Side-chain replacements in a nanobody modelled against a LuxR-type domain

Target, an HTH luxR-type domain-containing protein from Bacillales: MYLKENDFTHKPLLTKREREVFELLVQDKTTKEIAQELFISEKTVRNHISNAMQKLGVKGRSQAVVELLRMGELKL

Starting binder, a nanobody (VHH): EVQLVESGGGVVQPGGSLRLSCAASGFTFSDFPMSWVRQAPGKGPEWVSAINDDSALIYYADSVKGRFTISRDNSKNTLYLQMNSLRPEDTALYYCAKDVDFKDLDIKPISSQGTLVTVSS

Predicted starting complex, target first:
């Protein structure tokens, strides 16, 4: 059976924090700048990136950005 | 589902101390800043204190600086507020909140019952 139909459960793919991190990444913000803006540690910024990449099934943040742009989850 | 359960409130005389706890579940506690918010009878919510995920950044409202200490134990998924030198104006329902933006320290939506602190003789 086709897996795309199973994905219509309307649960957001990214958490609010994961989205906020990627929105700042496309603004060319560093991990340190993102951490300061979001009131979290740099380690936690990296965890959000890693968790988002795992959800997207990609191995790099550049691939994650491309996928999120294709899905309409990010705008340039 | 996100759950925050506060405890440690009670009745105490002016000058007394209380230690509040907030037990968190349903999310990765160590990834998020946390805050304490209070609401006195007949008043709107008031921000008290915030702590980031690794405790390196801590903020207090001016009204509680030097008397209250926020802390967290990420291994126990627990947030704390040590309240010393309590005053009658500290009387309020206290609750914790998940996720605070450093640029927006306004009150976040309340998702818990809170714990009542009453400071009176």
């Amino acid at each position: 059976m086709y897996l795309k139909e199973n994905d219509f459960t309307h649960k957001p793919l990214l958490t609010k924090r994961e989205r906020e991190v990627f929105e700042l990444l496309v603004q060319d913000k560093t991990t340190k700048e993102i951490a300061q803006e979001l009131f979290i540690s740099e380690k936690t910024v990296r965890n959000h990136i890693s968790n988002a990449m795992q959800k997207l099934g990609v191995k790099g943040r550049s691939q994650a950005v491309v996928e999120l742009l294709r899905m309409g989850e990010l705008k340039l | 589902e996100v759950q925050l359960v506060e405890s440690g409130g009670g009745v105490v005389q002016p000058g007394g101390s209380l230690r509040l706890s907030c037990a968190a579940s349903g999310f990765t506690f160590s990834d998020f800043p946390m805050s304490w918010v209070r609401q006195a009878p007949g008043k709107g919510p008031e921000w008290v204190s915030a702590i980031n995920d690794d405790s390196a950044l801590i903020y207090y409202a001016d009204s509680v600086k030097g008397r209250f200490t926020i802390s967290r134990d990420n291994s126990k998924n627990t947030l704390y507020l040590q309240m010393n030198s309590l005053r009658p104006e500290d009387t309020a329902l206290y609750y914790c909140a998940k996720d605070v933006d450093f640029k927006d320290l306004d009150i976040k939506p309340i998702s818990s019952q809170g714990t009542l602190v009453t400071v009176s003789s």

The site centred on the target loop F39, I40 and S41 and the helices around it. Binder residues P33, A50, N52, L57, V100 and F102 gathered around target F39, while binder D53 hydrogen-bonded to target S41 and T44. Binder D99 and K103 formed salt bridges with target R17 and E37, respectively. Numbering is sequential along each chain and follows no antibody scheme.

All structures and binding changes were computed, and none was checked by experiment. Each step made replacements in the binder and was compared with the working design, the best variant up to that point.

Step 1, P33E, was predicted to impair binding. The proline had rested against target F39 and I40, and the variant could not be placed reliably on the target. A charged carboxylate probably suited this nonpolar patch less well than the compact proline ring.

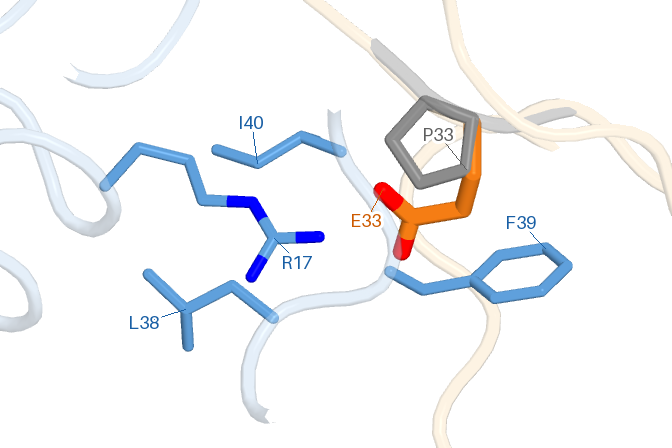
P33E overlaid on the earlier pose near target L38, F39 and I40, with the old side chain gray, the new one orange and target residues blue. Throughout, dashed lines are the polar contacts of just the one model drawn; a bond that most other predictions lack is treated as absent in the text.

In step 2, S30L + D53V gave what was expected to be a weaker binder. Binder S30 had only grazed target T44, whereas D53 had hydrogen-bonded to T44 and to the side chain and backbone of S41. No dependable pose emerged. Valine's side chain cannot make those bonds, a plausible cause, although the replacements were not separated.

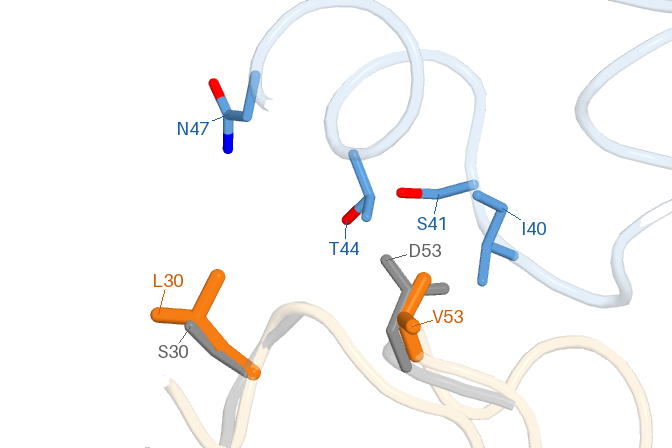
S30L + D53V superimposed on the earlier pose, with target I40, S41, T44 and N47.

D31S + N52Y, in step 3, was predicted to impair binding severely. Binder D31 had lain against target T44 and binder N52 against F39, but the variant's placement was uncertain. A bulky tyrosine may have crowded F39, though the serine could also have contributed.

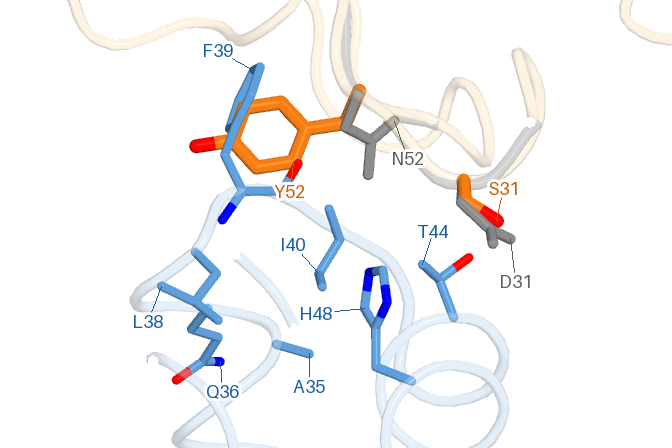
D31S + N52Y overlaid on the earlier pose, with target F39, I40, T44 and H48.

Step 4, Y59P + K103R, left predicted binding about the same. Binder P59 settled against target F39, which the tyrosine had only brushed, while R103 did not keep the lysine's salt bridge to target E37. Elsewhere, binder P33 lost contact with I40, and binder D99 approached the like-charged target E20. These shifts did not clearly explain the neutral result, and the starting design was retained.

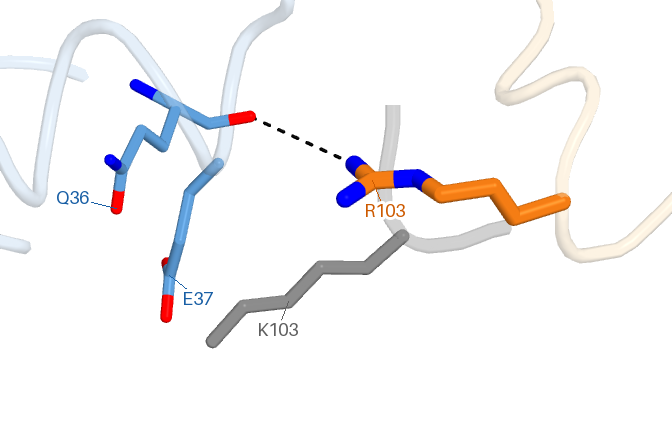
K103R beside target Q36 and E37, with the old binder overlaid on the new pose.

Step 5, L57R, was predicted to improve binding. Leucine had contacted only target F39. Arginine preserved that contact, lay along Q36 and hydrogen-bonded to the backbone of target A35 and Q36. Its long chain apparently supplied nonpolar surface while carrying hydrogen-bond donors to carbonyls near the end of the helix. The gain came despite loss of the salt bridge between binder K103 and target E37, and L57R entered the working design.

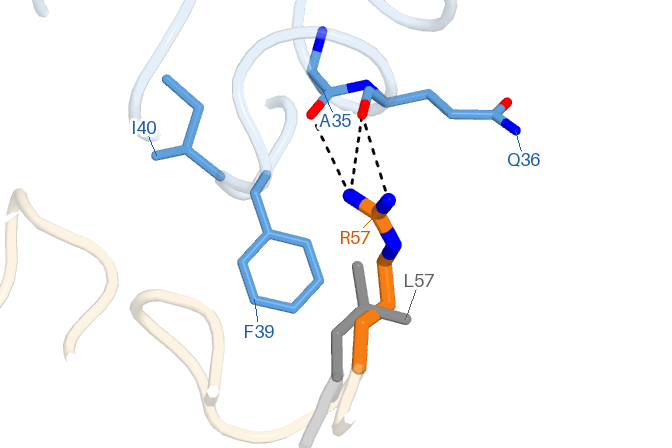
L57R with target A35, Q36, F39 and I40.

With D31M + F102R, step 6 produced a variant expected to be a stronger binder. Binder M31 extended across target T44, N47 and H48, where aspartate had reached only T44. Binder R102 gave up the phenylalanine's contact with F39 and scarcely reached target E37. Wider coverage of the helix by flexible, nonpolar methionine seemed the likelier benefit, but this step alone could not establish that. Both replacements were carried forward.

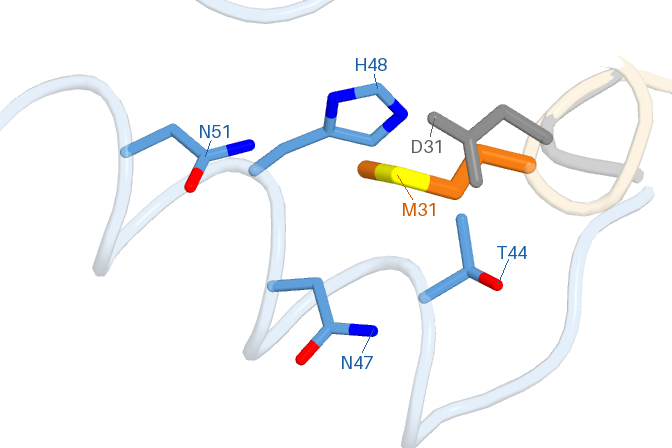
D31M with target T44, N47, H48 and N51.

S30D + F32D made little difference to predicted binding in step 7. Binder position 30 remained at the fringe of target T44, and D32 only skimmed target R17, against which the phenylalanine had rested. That aromatic contact therefore appeared dispensable in this pairing. Neither replacement was kept.

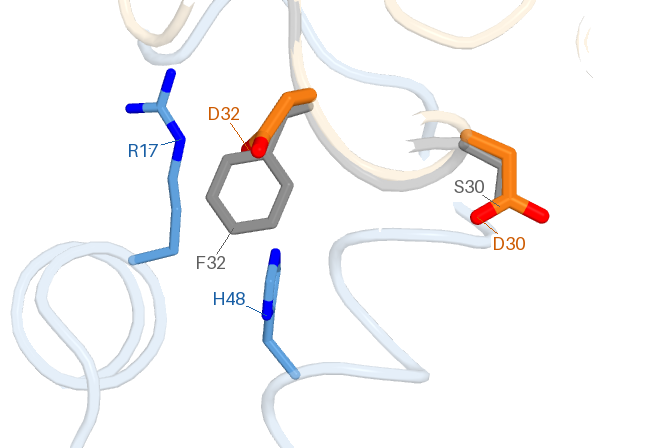
S30D + F32D with target R17 and H48.

The step 8 variant, M31T + D53V, was expected to be a much weaker binder. It had no trustworthy pose from which to read new contacts. The replacements removed both the methionine spanning target T44, N47 and H48 and the carboxylate bonded to S41 and T44. As in step 2, the result was consistent with a polar anchor at binder position 53, without isolating it.

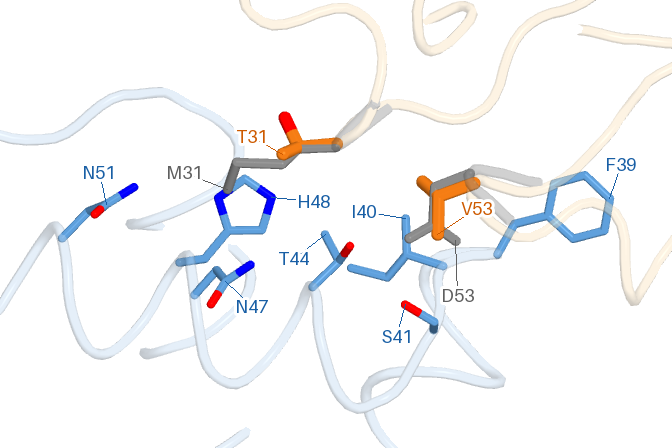
M31T + D53V superimposed on the earlier pose, with target S41, T44, N47 and H48.

In step 9, N52H was predicted to impair binding greatly. The asparagine had sat against target F39, and the histidine variant could not be positioned with confidence. Together with the tyrosine in step 3, this suggested that binder position 52 had little room for a ring.

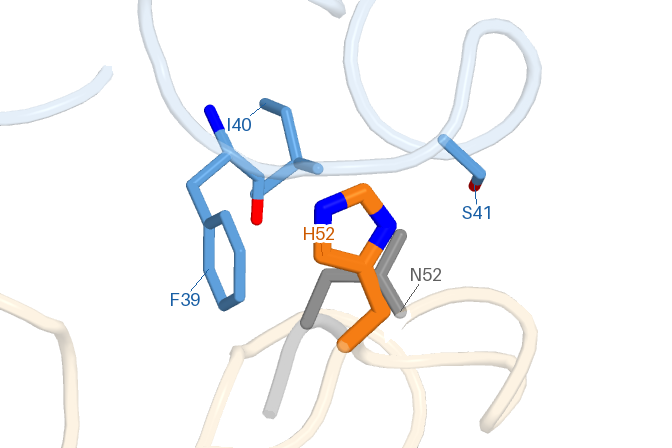
N52H with target F39, I40 and S41.

Step 10 combined M31D + I107F and was expected to yield a weaker binder. Binder D31 touched target H48 but lacked the methionine's contacts with T44 and N47, while neither side chain at binder position 107 engaged the target consistently. Binder P33 also parted from I40, and R57 lost its bond to the Q36 backbone. The contacts pointed toward position 31, although an effect of I107F was not excluded.

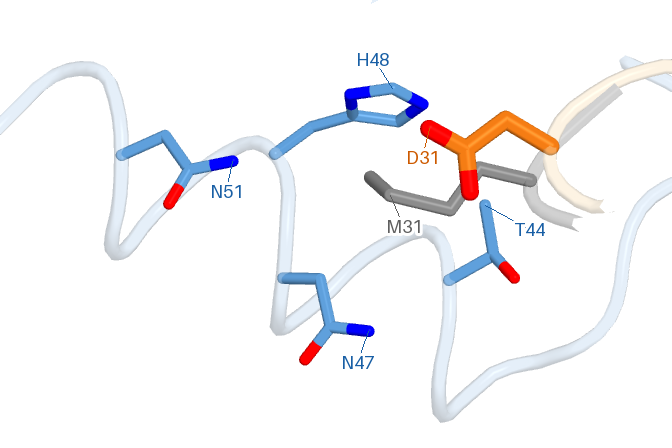
M31D with target T44, N47, H48 and N51.

For step 11, S30Q + D101Y was predicted to improve binding. Binder D101 had lacked a stable partner in the working design, whereas Y101 lay against target L38 and F39. Binder Q30, like the serine, hardly met T44. An aromatic ring covering the hydrophobic patch was the more plausible source of the gain, but the replacements were made together. Both joined the working design.

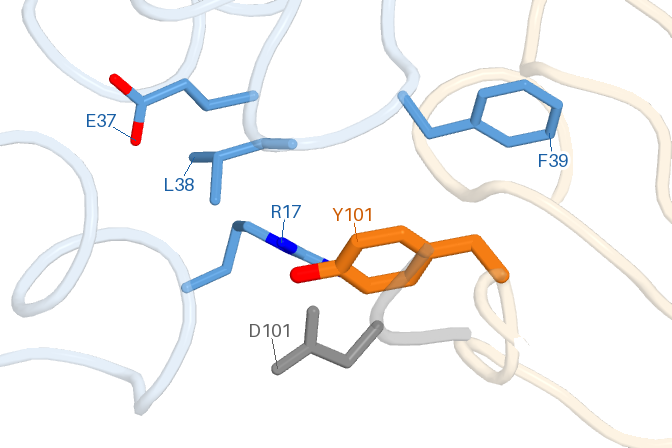
D101Y near target R17, E37, L38 and F39, with the old binder overlaid on the new pose.

A much weaker binder was expected from step 12, P33G + Y101D. Glycine retained only a glancing contact with target F39 and I40. Binder D101 still met L38, but lost F39 and sat close to the negative charge of target E20. Reduced nonpolar contact, a looser backbone and charge repulsion could each have played a part.

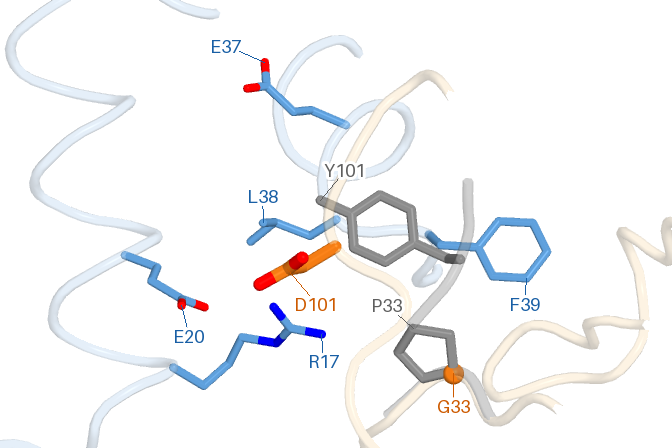
P33G + Y101D near target E20, L38 and F39, with the old binder overlaid on the new pose.

Step 13, P33M, was predicted to impair binding. Methionine kept the proline's contact with target F39 but not with I40. Binder Y59, which by then rested on F39, lost that contact. New contact between binder D53 and target T44, and a hydrogen bond from Y101 to the L38 backbone, evidently did not compensate. Hydrophobicity alone seemed insufficient at position 33.

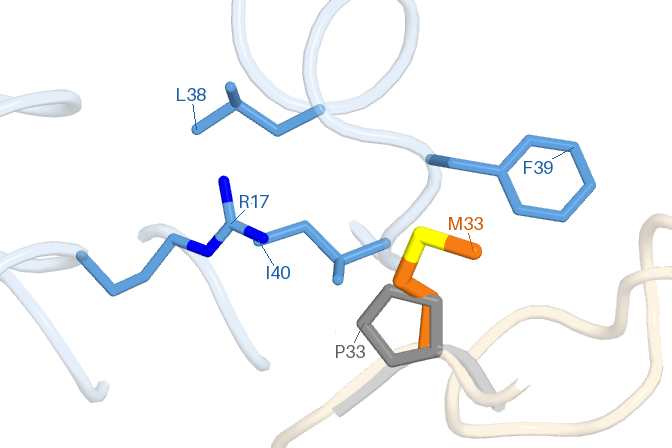
P33M with target R17, L38, F39 and I40.

Predicted binding was essentially unchanged by I107L + P109Y in step 14. Neither binder position made lasting contact with the target before or after, which probably explained the tolerance. Binder Y59 again left target F39, suggesting that this contact mattered little. The working design stayed as it was.

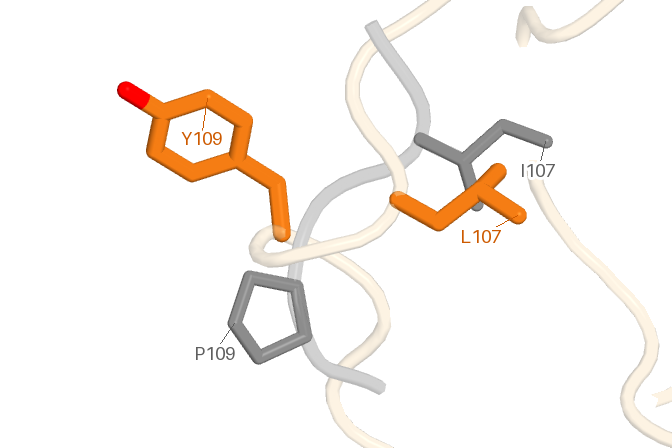
I107L + P109Y, with no target residue near enough to be drawn.

P33N, in step 15, was expected to make a weaker binder. Asparagine stayed against target F39 and added a hydrogen bond to the L38 backbone, but did not touch I40. Binder R57, Y59 and Y101 also lost their packing against Q36, F39 and L38, respectively. The added bond apparently could not offset a poorer fit across the surrounding interface.

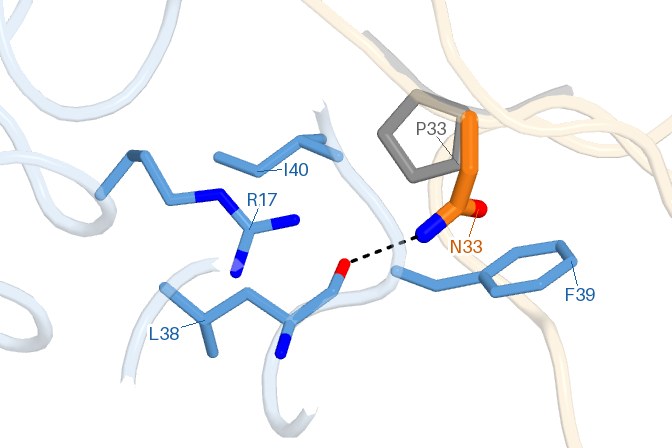
P33N with target R17, L38, F39 and I40.

In step 16, P33Y + I51V was predicted to impair binding sharply. Binder Y33 contacted target R17 and F39 in place of F39 and I40, and binder Y101 came away from L38. Binder position 51 remained marginal to F39. A large ring in the space suited to proline would fit the other results at position 33, although I51V was not assessed alone.

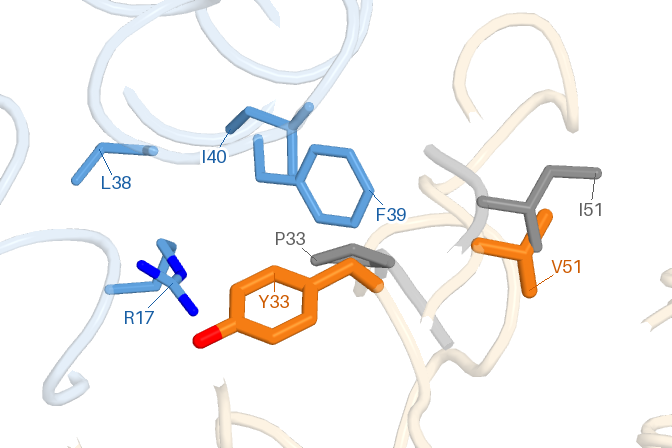
P33Y + I51V with target R17, L38, F39 and I40.

Step 17, M31D alone, gave a variant expected to be a weaker binder. Aspartate touched target T44 and H48 but no longer N47. Binder R57 lost its bond to the Q36 backbone and D99 moved near target E20, although Y101 gained a bond to the E37 backbone. This isolated the preference for methionine over aspartate, probably because a longer, uncharged side chain fitted the helix face better.

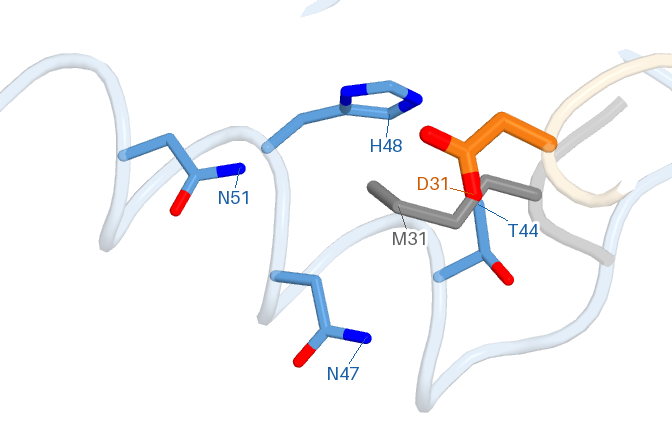
M31D beside target T44, N47, H48 and N51.

The best design overall was that of step 11, carrying S30Q + D31M + L57R + D101Y + F102R. It was expected to be a much stronger binder than the starting nanobody, and its interface was modelled with moderate confidence.

Final sequence: EVQLVESGGGVVQPGGSLRLSCAASGFTFQMFPMSWVRQAPGKGPEWVSAINDDSARIYYADSVKGRFTISRDNSKNTLYLQMNSLRPEDTALYYCAKDVYRKDLDIKPISSQGTLVTVSS

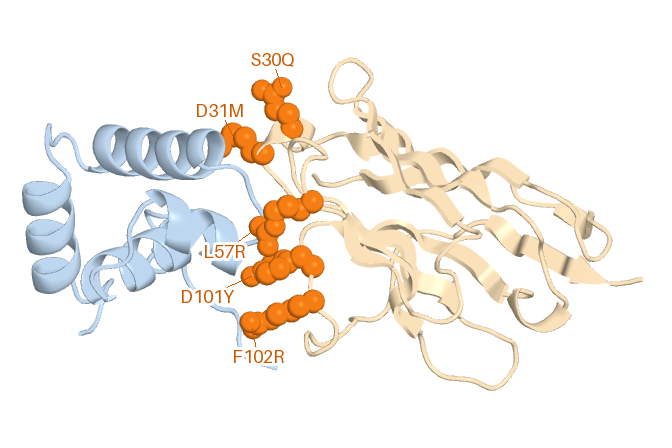
The whole final complex, with the target pale blue, the binder pale orange and side chains that differ from the start as orange spheres.

Overall, the predictions favored a binder that enclosed target F39 and secured the edges of that patch with polar contacts. Compact side chains suited the centre, where binder P33, A50 and N52 met F39. Proline outranked every alternative tried at position 33. Around this core, the favored design placed a long nonpolar side chain at position 31 across target T44, N47 and H48, an arginine at 57 against the A35 and Q36 backbone, and an aromatic ring at 101 over L38 and F39. It retained binder D53 for hydrogen bonds to target S41 and T44, and binder D99 for a salt bridge to R17, although D99, like A50, was never varied.

Binder positions 32, 59, 103, 107 and 109 appeared more tolerant, on the evidence of paired replacements. The predictions argued against replacing P33, putting a ring at position 52 or returning aspartate to position 31. Less directly, they also disfavored valine in place of D53 and a negative charge at binder position 101 near target E20.